Q: A tyrosine at the very end of the target chain sits in this binding site. The target is a carboxypeptidase regulatory-like domain-containing protein from Cyclobacteriaceae, possibly just one domain of it, and the design is a 68-residue minibinder.

Target: MKMPQIWLGVVLLLVVASCKPIKPITQGLRGQVFWVEGNLMPQVSEDGSAAPGEAQAKRGAKRILRIHALTTLDQVSLGDFLIGSIQTEQVAEVETESDGSFHIELPAGRYSVFTVEEEGYFANIFDQQNHINPVEVNVGEWSFLEIVINYRAVY

Starting binder: QTVEELKKKYPPKYAYIYDMPRGYIVFYPILNDGKEYWKSVYVKKDLERLELFLKYGKKKKKEIEKQQ

The two are predicted to dock like this:
Amino acid sequence: MKMPQIWLGVVLLLVVASCKPIKPITQGLRGQVFWVEGNLMPQVSEDGSAAPGEAQAKRGAKRILRIHALTTLDQVSLGDFLIGSIQTEQVAEVETESDGSFHIELPAGRYSVFTVEEEGYFANIFDQQNHINPVEVNVGEWSFLEIVINYRAVY
Amino acid sequence: QTVEELKKKYPPKYAYIYDMPRGYIVFYPILNDGKEYWKSVYVKKDLERLELFLKYGKKKKKEIEKQQ
């Protein structure tokens, strides 16, 4: 009795990736993501105005950042405080460190940056043309972005 | 006092308000690297609290105009 069995799938293709020196990337986006929550009592100034409350200790947050082609408000679906869907192309993503720090190499251009949250996406900065959390990356430069995720804070 | 009365007292250039069931989403101006943006925050459903933020938005807008 015989049942010849040929496992041609055992051919191990070893692709030795060339470990060439990589020139430092000199452009992209860097920064830090923070989380705030809770009731943030206003700080009343001498002129009777109140600044938005500041968390005494905002915490660095580990999040996935999704970097999209530049996005306007009419290109997303909006929930109460979170974005539900984004109609523009995702061009990159990066996960922050536990302290919220991140960096990512990007081609020169303009982008919109979102954090991934359990129930949607977050961004709370808009320019005068309704671009969502816009950033510009220039050739040979690192752009800085700070994100404070505050959709569960009450001011 | 009402949200509509506050909107008349603080026109949209100072702040923009969405009246939500559980609170207000308020956009107020900020200046970053010489360019003006809107920043949004969630404000408690309380008209006195809302007016404090509208005053802040007006203050911020006037500060930005002085630098422009």
């Amino acid at each position: 009795m015989k049942m010849p069995q040929i496992w041609l799938g055992v051919v191990l293709l070893l692709v030795v990736a060339s470990c060439k020196p990589i020139k430092p990337i000199t452009q992209g986006l860097r920064g830090q993501v923070f989380w705030v929550e809770g009731n943030l009592m206003p700080q009343v100034s001498e002129d009777g105005s109140a600044a938005p409350g500041e968390a005494q200790a905002k915490r660095g947050a580990k999040r996935i950042l999704r970097i999209h082609a530049l996005t306007t408000l009419d290109q997303v679906s909006l929930g109460d405080f979170l974005i539900g869907s984004i109609q523009t192309e995702q061009v990159a993503e990066v996960e922050t460190e536990s302290d919220g720090s991140f960096h990512i190499e990007l081609p020169a251009g303009r982008y919109s940056v979102f954090t991934v949250e359990e129930e949607g996406y977050f961004a709370n900065i808009f320019d005068q043309q309704n671009h969502i959390n816009p950033v510009e990356v220039n050739v040979g430069e690192w752009s800085f972005l700070e994100i404070v995720i505050n959709y569960r804070a009450v001011y | 006092q009402t949200v509509e009365e506050l909107k008349k007292k603080y026109p949209p250039k100072y702040a923009y308000i969405y009246d939500m069931p559980r609170g207000y989403i308020v956009f107020y101006p900020i200046l970053n690297d010489g360019k003006e943006y809107w920043k949004s925050v969630y404000v408690k459903k309380d008209l006195e609290r809302l007016e404090l933020f509208l005053k802040y938005g007006k203050k911020k807008k006037k500060e930005i105009e002085k630098q422009q």

How does the binder meet that tyrosine?

A: The target's Tyr155 lies against the binder's third strand and second helix. That strand also pairs, backbone to backbone, with target Asn124 and Phe126, while binder Arg22 forms a salt bridge with target Asp80. These structures and all the effects on binding are computed, not measured, and may be mistaken.

Q: Taking this binder as the parent sequence, what does Arg49→Lys do in the second helix?

A: The variant is predicted to bind about as well, so the parent stays. Lysine keeps arginine's packing against target Tyr155 and the hydrogen bond to its backbone, though it loses touch with target Pro42. Either long, positive side chain seems to serve.

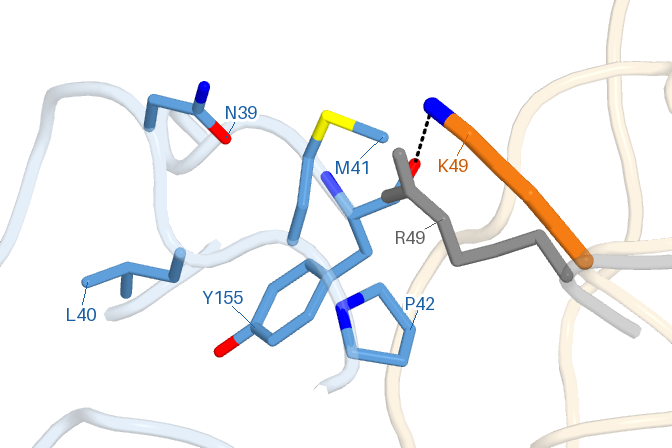
Arg49→Lys, with the old side chain gray, the new one orange, and target residues including Pro42 and Tyr155 blue. Throughout, dashed lines are the polar contacts of just the one model drawn; only those that persist from model to model count as bonds in the text.

Q: What about Lys59→Ala, farther along that helix?

A: This variant is predicted to bind better and becomes the parent sequence. Lysine's salt bridge with target Asp47 goes, and alanine only grazes target Gly48 and Ala50. Elsewhere, binder Tyr18 now meets target Leu78, and binder Tyr42 hydrogen-bonds to target Asp80. The short, helix-friendly side chain may help indirectly, by letting the binder settle differently.

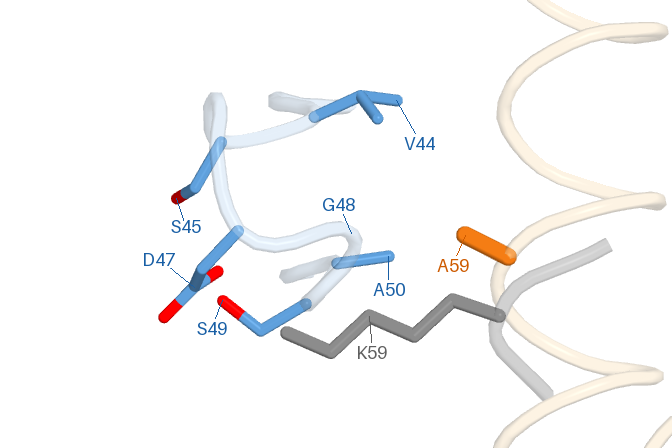
Lys59→Ala near target Asp47, Gly48 and Ala50.

Q: How does Leu52→Lys fare in the same helix?

A: Predicted binding is essentially unchanged, and leucine stays. It rests against target Met41, Pro42 and Val44, whereas lysine reaches only the methionine. Full coverage of that nonpolar patch appears unnecessary here.

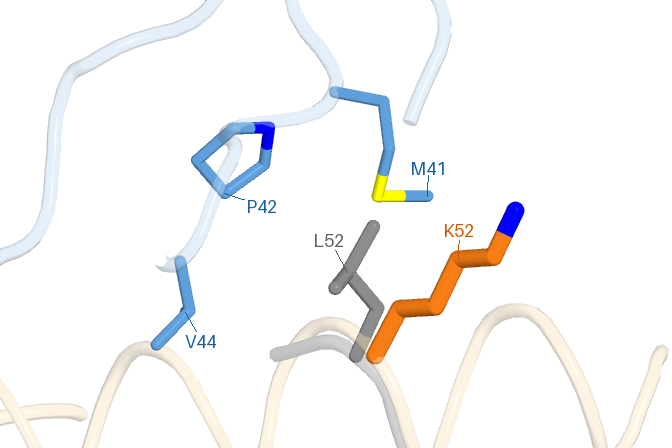
Leu52→Lys beside target Met41, Pro42 and Val44.

Q: And Pro21→Lys, in the loop after the first strand?

A: By the model, it is about as likely to bind, and it is not kept. Proline only brushes target Asp80, and lysine finds no lasting partner. The binder shifts, losing polar links to target Asp80 while gaining contact with target Pro52 and Pro134.

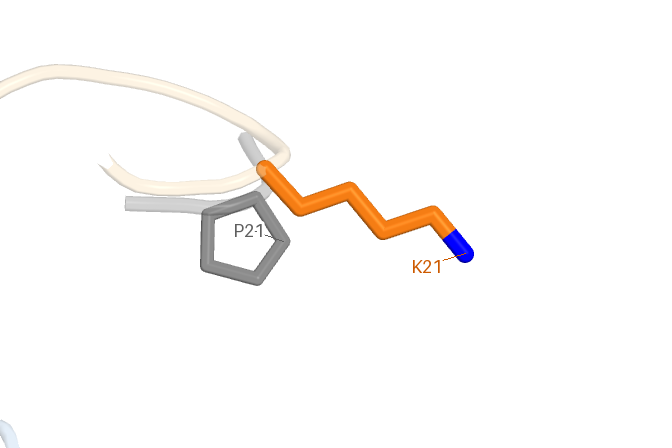
Pro21→Lys, with the old binder overlaid on the new pose and no target residue near enough to draw.

Q: Back at position 49, what happens with Arg49→Leu?

A: The variant is expected to be a weaker binder, so arginine stays. Arginine lies against target Met41 and Tyr155 and hydrogen-bonds to the tyrosine's backbone, while leucine hardly reaches the target. Since lysine keeps that bond and is tolerated, the position probably needs both length and a hydrogen-bond donor.

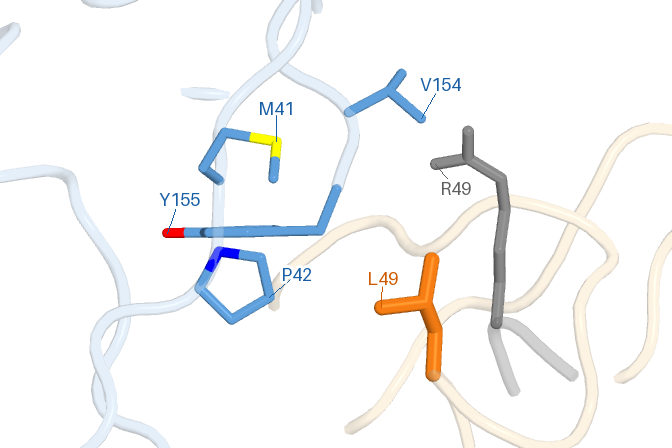
Arg49→Leu with target Met41, Pro42 and Tyr155.

Q: What if Gly23→Arg, in the second strand, comes with Leu52→Lys?

A: The pair is predicted to bind much like the parent, and neither is carried forward. Arginine reaches target Phe81 and Val154, where glycine has no steady contact, and lysine trades leucine's patch for target Ala50. The binder also shifts and loses its salt bridge to target Asp80, so gains and losses may cancel.

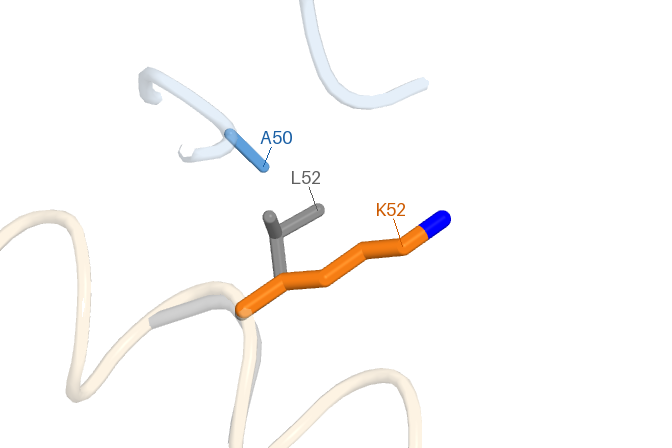
Leu52→Lys near target Ala50, with the old binder overlaid on the new pose.

Q: What does Ser40→His do in the third strand?

A: It is predicted to bind far worse, and serine stays. The backbone hydrogen bond to target Asn124 survives, but the ring now presses against that residue and target Phe126. Links to target Leu78 and Asp80 are lost, though tolerated variants lose those too. A plausible reading is that histidine crowds the paired strands where serine fits.

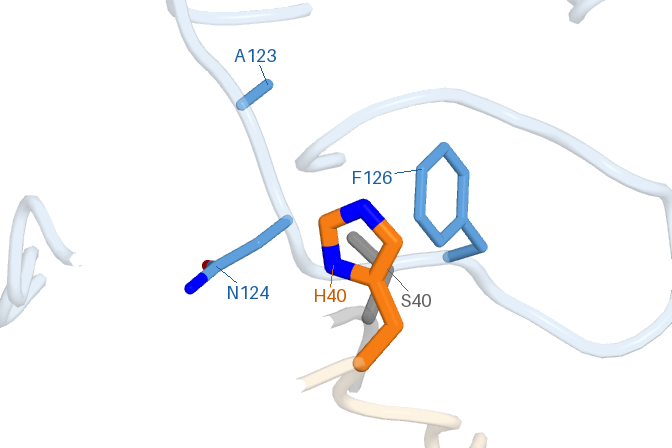
Ser40→His beside target Ala123, Asn124 and Phe126.

Q: How about Tyr37→Phe in that strand, together with Phe53→Leu in the second helix?

A: This is expected to be an equally good binder, and the parent is retained. Phenylalanine keeps tyrosine's contacts with target Ile125, Phe126 and Asp127 and adds Pro134, suggesting that the hydroxyl is dispensable. Binder position 53 loses its hold on target Met41, Pro42 and Tyr155, with no evident net cost.

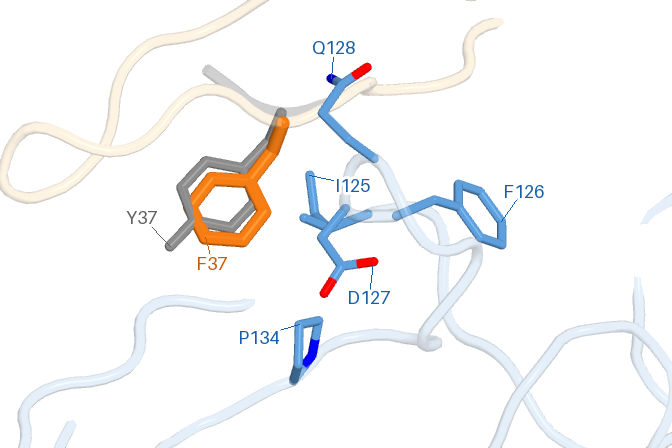
Tyr37→Phe against target Ile125, Phe126, Asp127 and Pro134.

Q: And Val43→Met, also in the third strand?

A: The model finds it neither more nor less likely to bind, so valine stays. Both nonpolar side chains lean on target Tyr155. The binder shifts, gaining a hydrogen bond to target Gln128 but losing polar links to target Asp80.

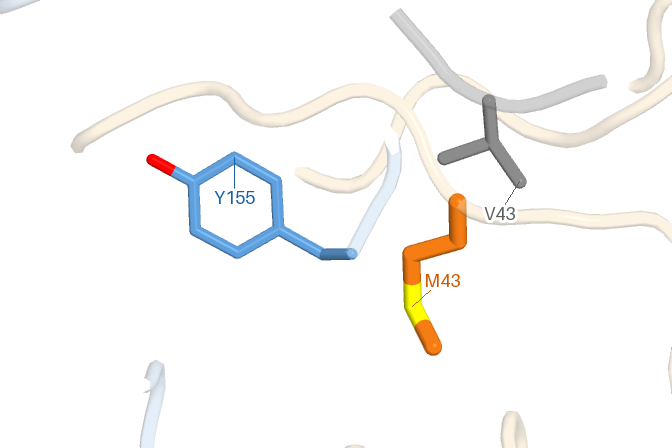
Val43→Met next to target Tyr155.

Q: What comes of Tyr18→Pro in the first strand plus Arg22→Ala in the following loop?

A: That variant is less likely to bind, by the model, and is dropped. Tyrosine's packing with target Leu78 and arginine's salt bridge with target Asp80 both vanish, and neither replacement finds a partner. Proline also lacks the backbone NH used in strand pairing. Either substitution, or both, could be responsible.

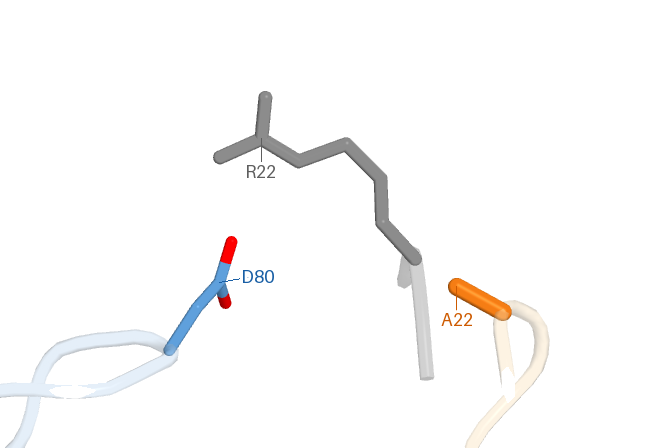
Arg22→Ala near target Asp80.

Q: What about Tyr42→His in the third strand?

A: It is predicted to bind about equally well, leaving the parent in place. Histidine still lies against target Phe81. Tyrosine's hydrogen bond to target Asp80 goes, and a backbone bond to target Tyr155 appears, which may compensate.

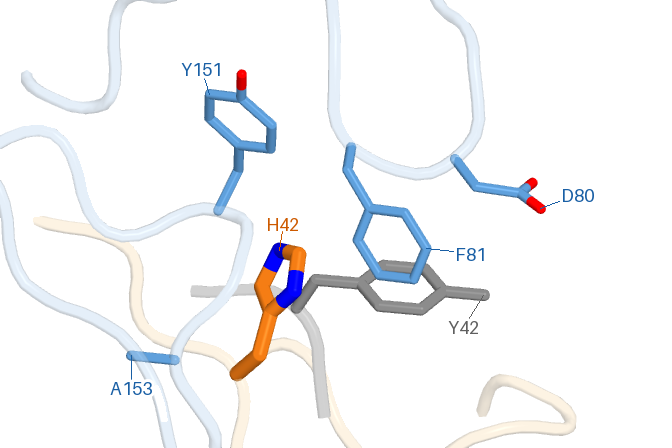
Tyr42→His beside target Asp80 and Phe81.

Q: How does Phe53→Leu do alone?

A: Expected binding strength holds level, and the substitution is not adopted. This time leucine keeps phenylalanine's contacts with target Met41, Pro42 and Tyr155, so the spot does not seem to require an aromatic ring.

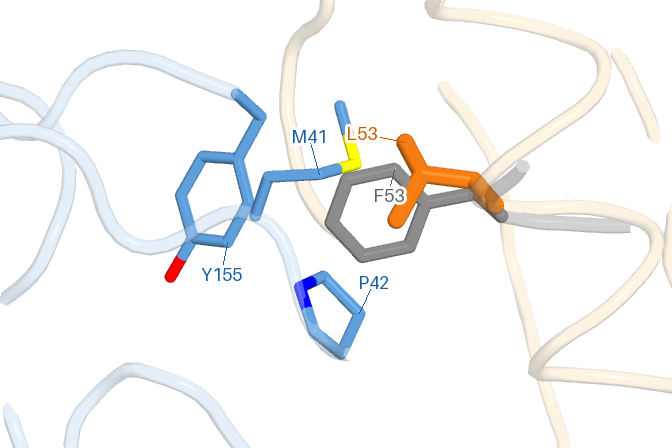
Phe53→Leu with target Met41, Pro42 and Tyr155.

Q: And Trp38→Ile, in the third strand?

A: The prediction is a weaker binder, so tryptophan stays. Isoleucine preserves the backbone hydrogen bond to target Phe126 but not the packing against it, and binder Phe27 loses that residue too. The broad indole ring may hold together an aromatic cluster that isoleucine cannot.

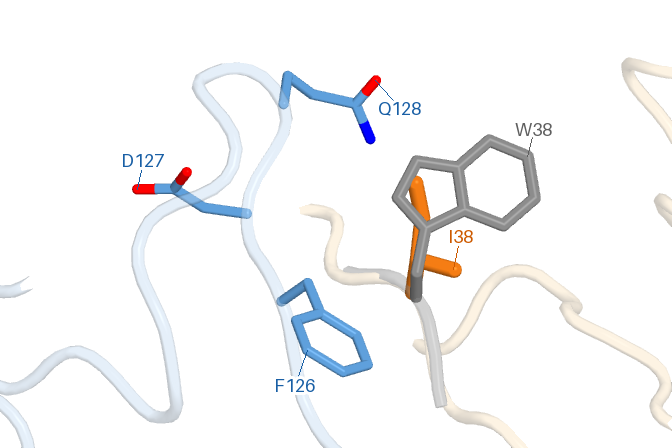
Trp38→Ile near target Phe126, Asp127 and Gln128.

Q: What happens with Tyr16→Arg in the first strand and Phe53→Met in the second helix?

A: This variant is more likely to bind, by the model, and becomes the parent sequence. Arginine hydrogen-bonds to target Asn130, where tyrosine has no stable contact. Methionine keeps target Met41 and Pro42 but lets go of Tyr155, and binder Ile25 now touches target Asp80. The new hydrogen bond is a tempting explanation, but neither substitution is seen alone, so the credit belongs to the pair.

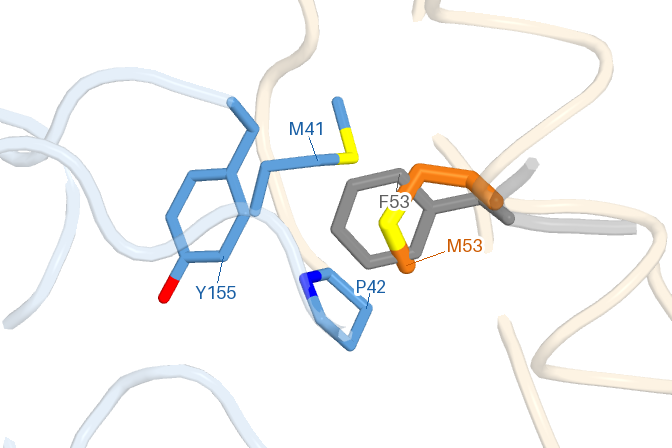
Phe53→Met with target Met41, Pro42 and Tyr155.

Q: On that parent, what does Tyr18→Gln do in the first strand?

A: It is predicted to bind worse, and tyrosine stays. The ring rests on target Leu78, which glutamine only skims, and binder Ile25 loses target Asp80. A polar amide is probably a poor substitute for a broad ring against leucine.

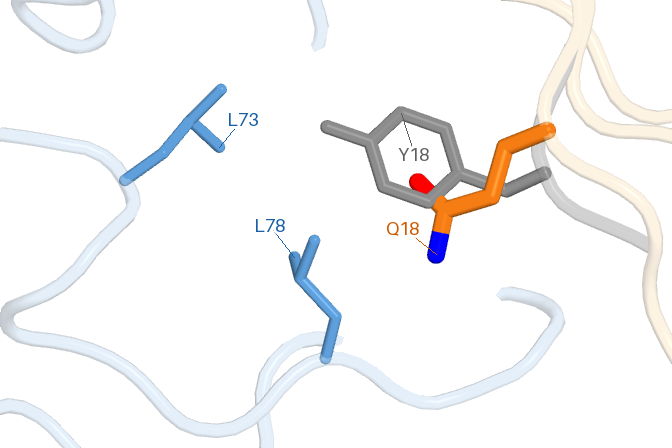
Tyr18→Gln near target Leu73 and Leu78.

Q: How about Lys44→Leu, in the loop after the third strand?

A: It should bind much the same, by the model, and is not taken up. Both residues hydrogen-bond to target Tyr155 through the backbone, which may be why swapping the side chain matters little.

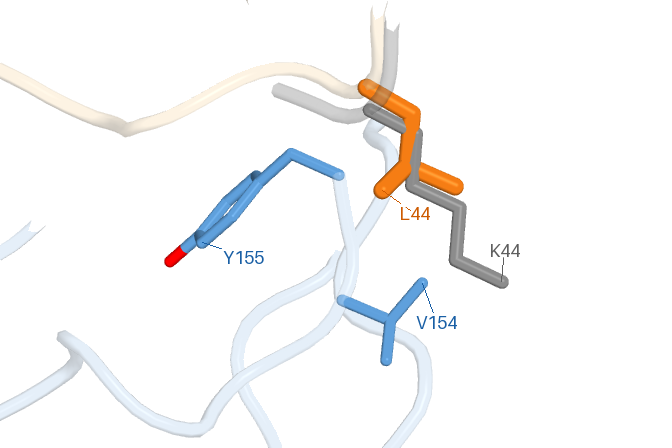
Lys44→Leu beside target Val154 and Tyr155.

Q: And Val41→Asn, within the third strand?

A: This variant is expected to be a weaker binder, so valine stays. Asparagine still touches target Tyr155 and adds a hydrogen bond to target Asn150, but binder Met20 and Ile25 lose their packing with target Asp80, and binder Tyr42 its hydrogen bond there. Valine favors strands and offers a nonpolar face to the tyrosine, which may outweigh the added bond.

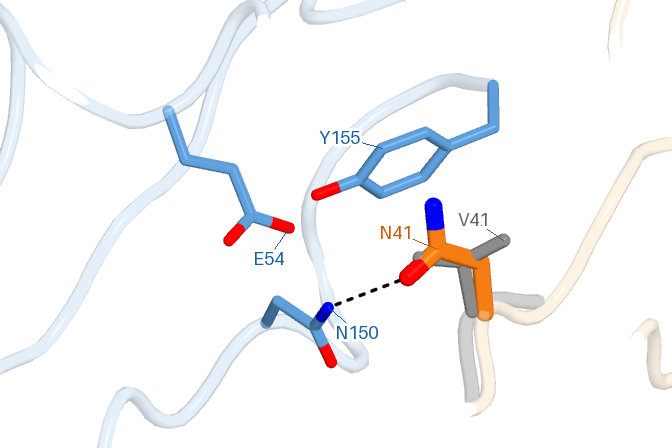
Val41→Asn with target Asn150 and Tyr155.

Q: Which design ranks best overall?

A: The one carrying Tyr16→Arg, Phe53→Met and Lys59→Ala. It is predicted to bind far better than the start, and its interface is modelled with confidence.

Best design: QTVEELKKKYPPKYARIYDMPRGYIVFYPILNDGKEYWKSVYVKKDLERLELMLKYGKAKKKEIEKQQ

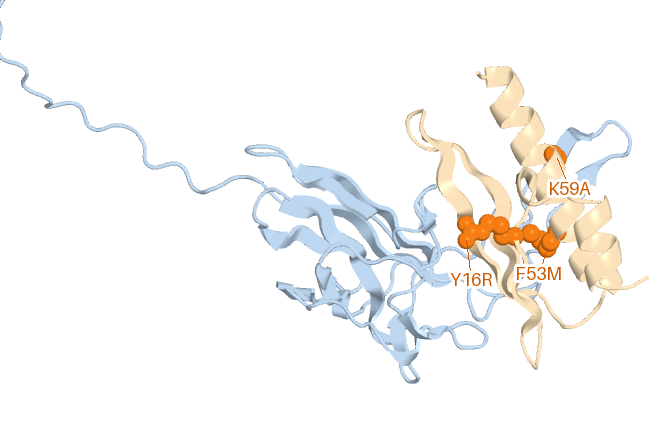
The whole final complex, with the target pale blue, the binder pale orange, and side chains that differ from the start as orange spheres.

Q: So what does this target want from a binder?

A: The predictions favor a strand paired with target Asn124 and Phe126 and running on to target Tyr155. Along that binder strand they favor an aromatic ring at 37, tryptophan at 38, a small serine at 40, valine at 41, tyrosine or histidine at 42, and a nonpolar side chain at 43.

Around it, they favor a long hydrogen-bond donor at binder position 49 for the backbone of target Tyr155, tyrosine at 18 against target Leu78, and alanine over lysine at 59. Binder Arg16 and Met53 are favored as a pair, while binder positions 21, 44 and 52 tolerate the substitutions tried.

They weigh against histidine's bulk at 40 most of all, and also against isoleucine at 38, leucine at 49, amides at 18 or 41, and proline at 18 combined with alanine at 22. An extra hydrogen bond or salt bridge does not by itself mean better predicted binding.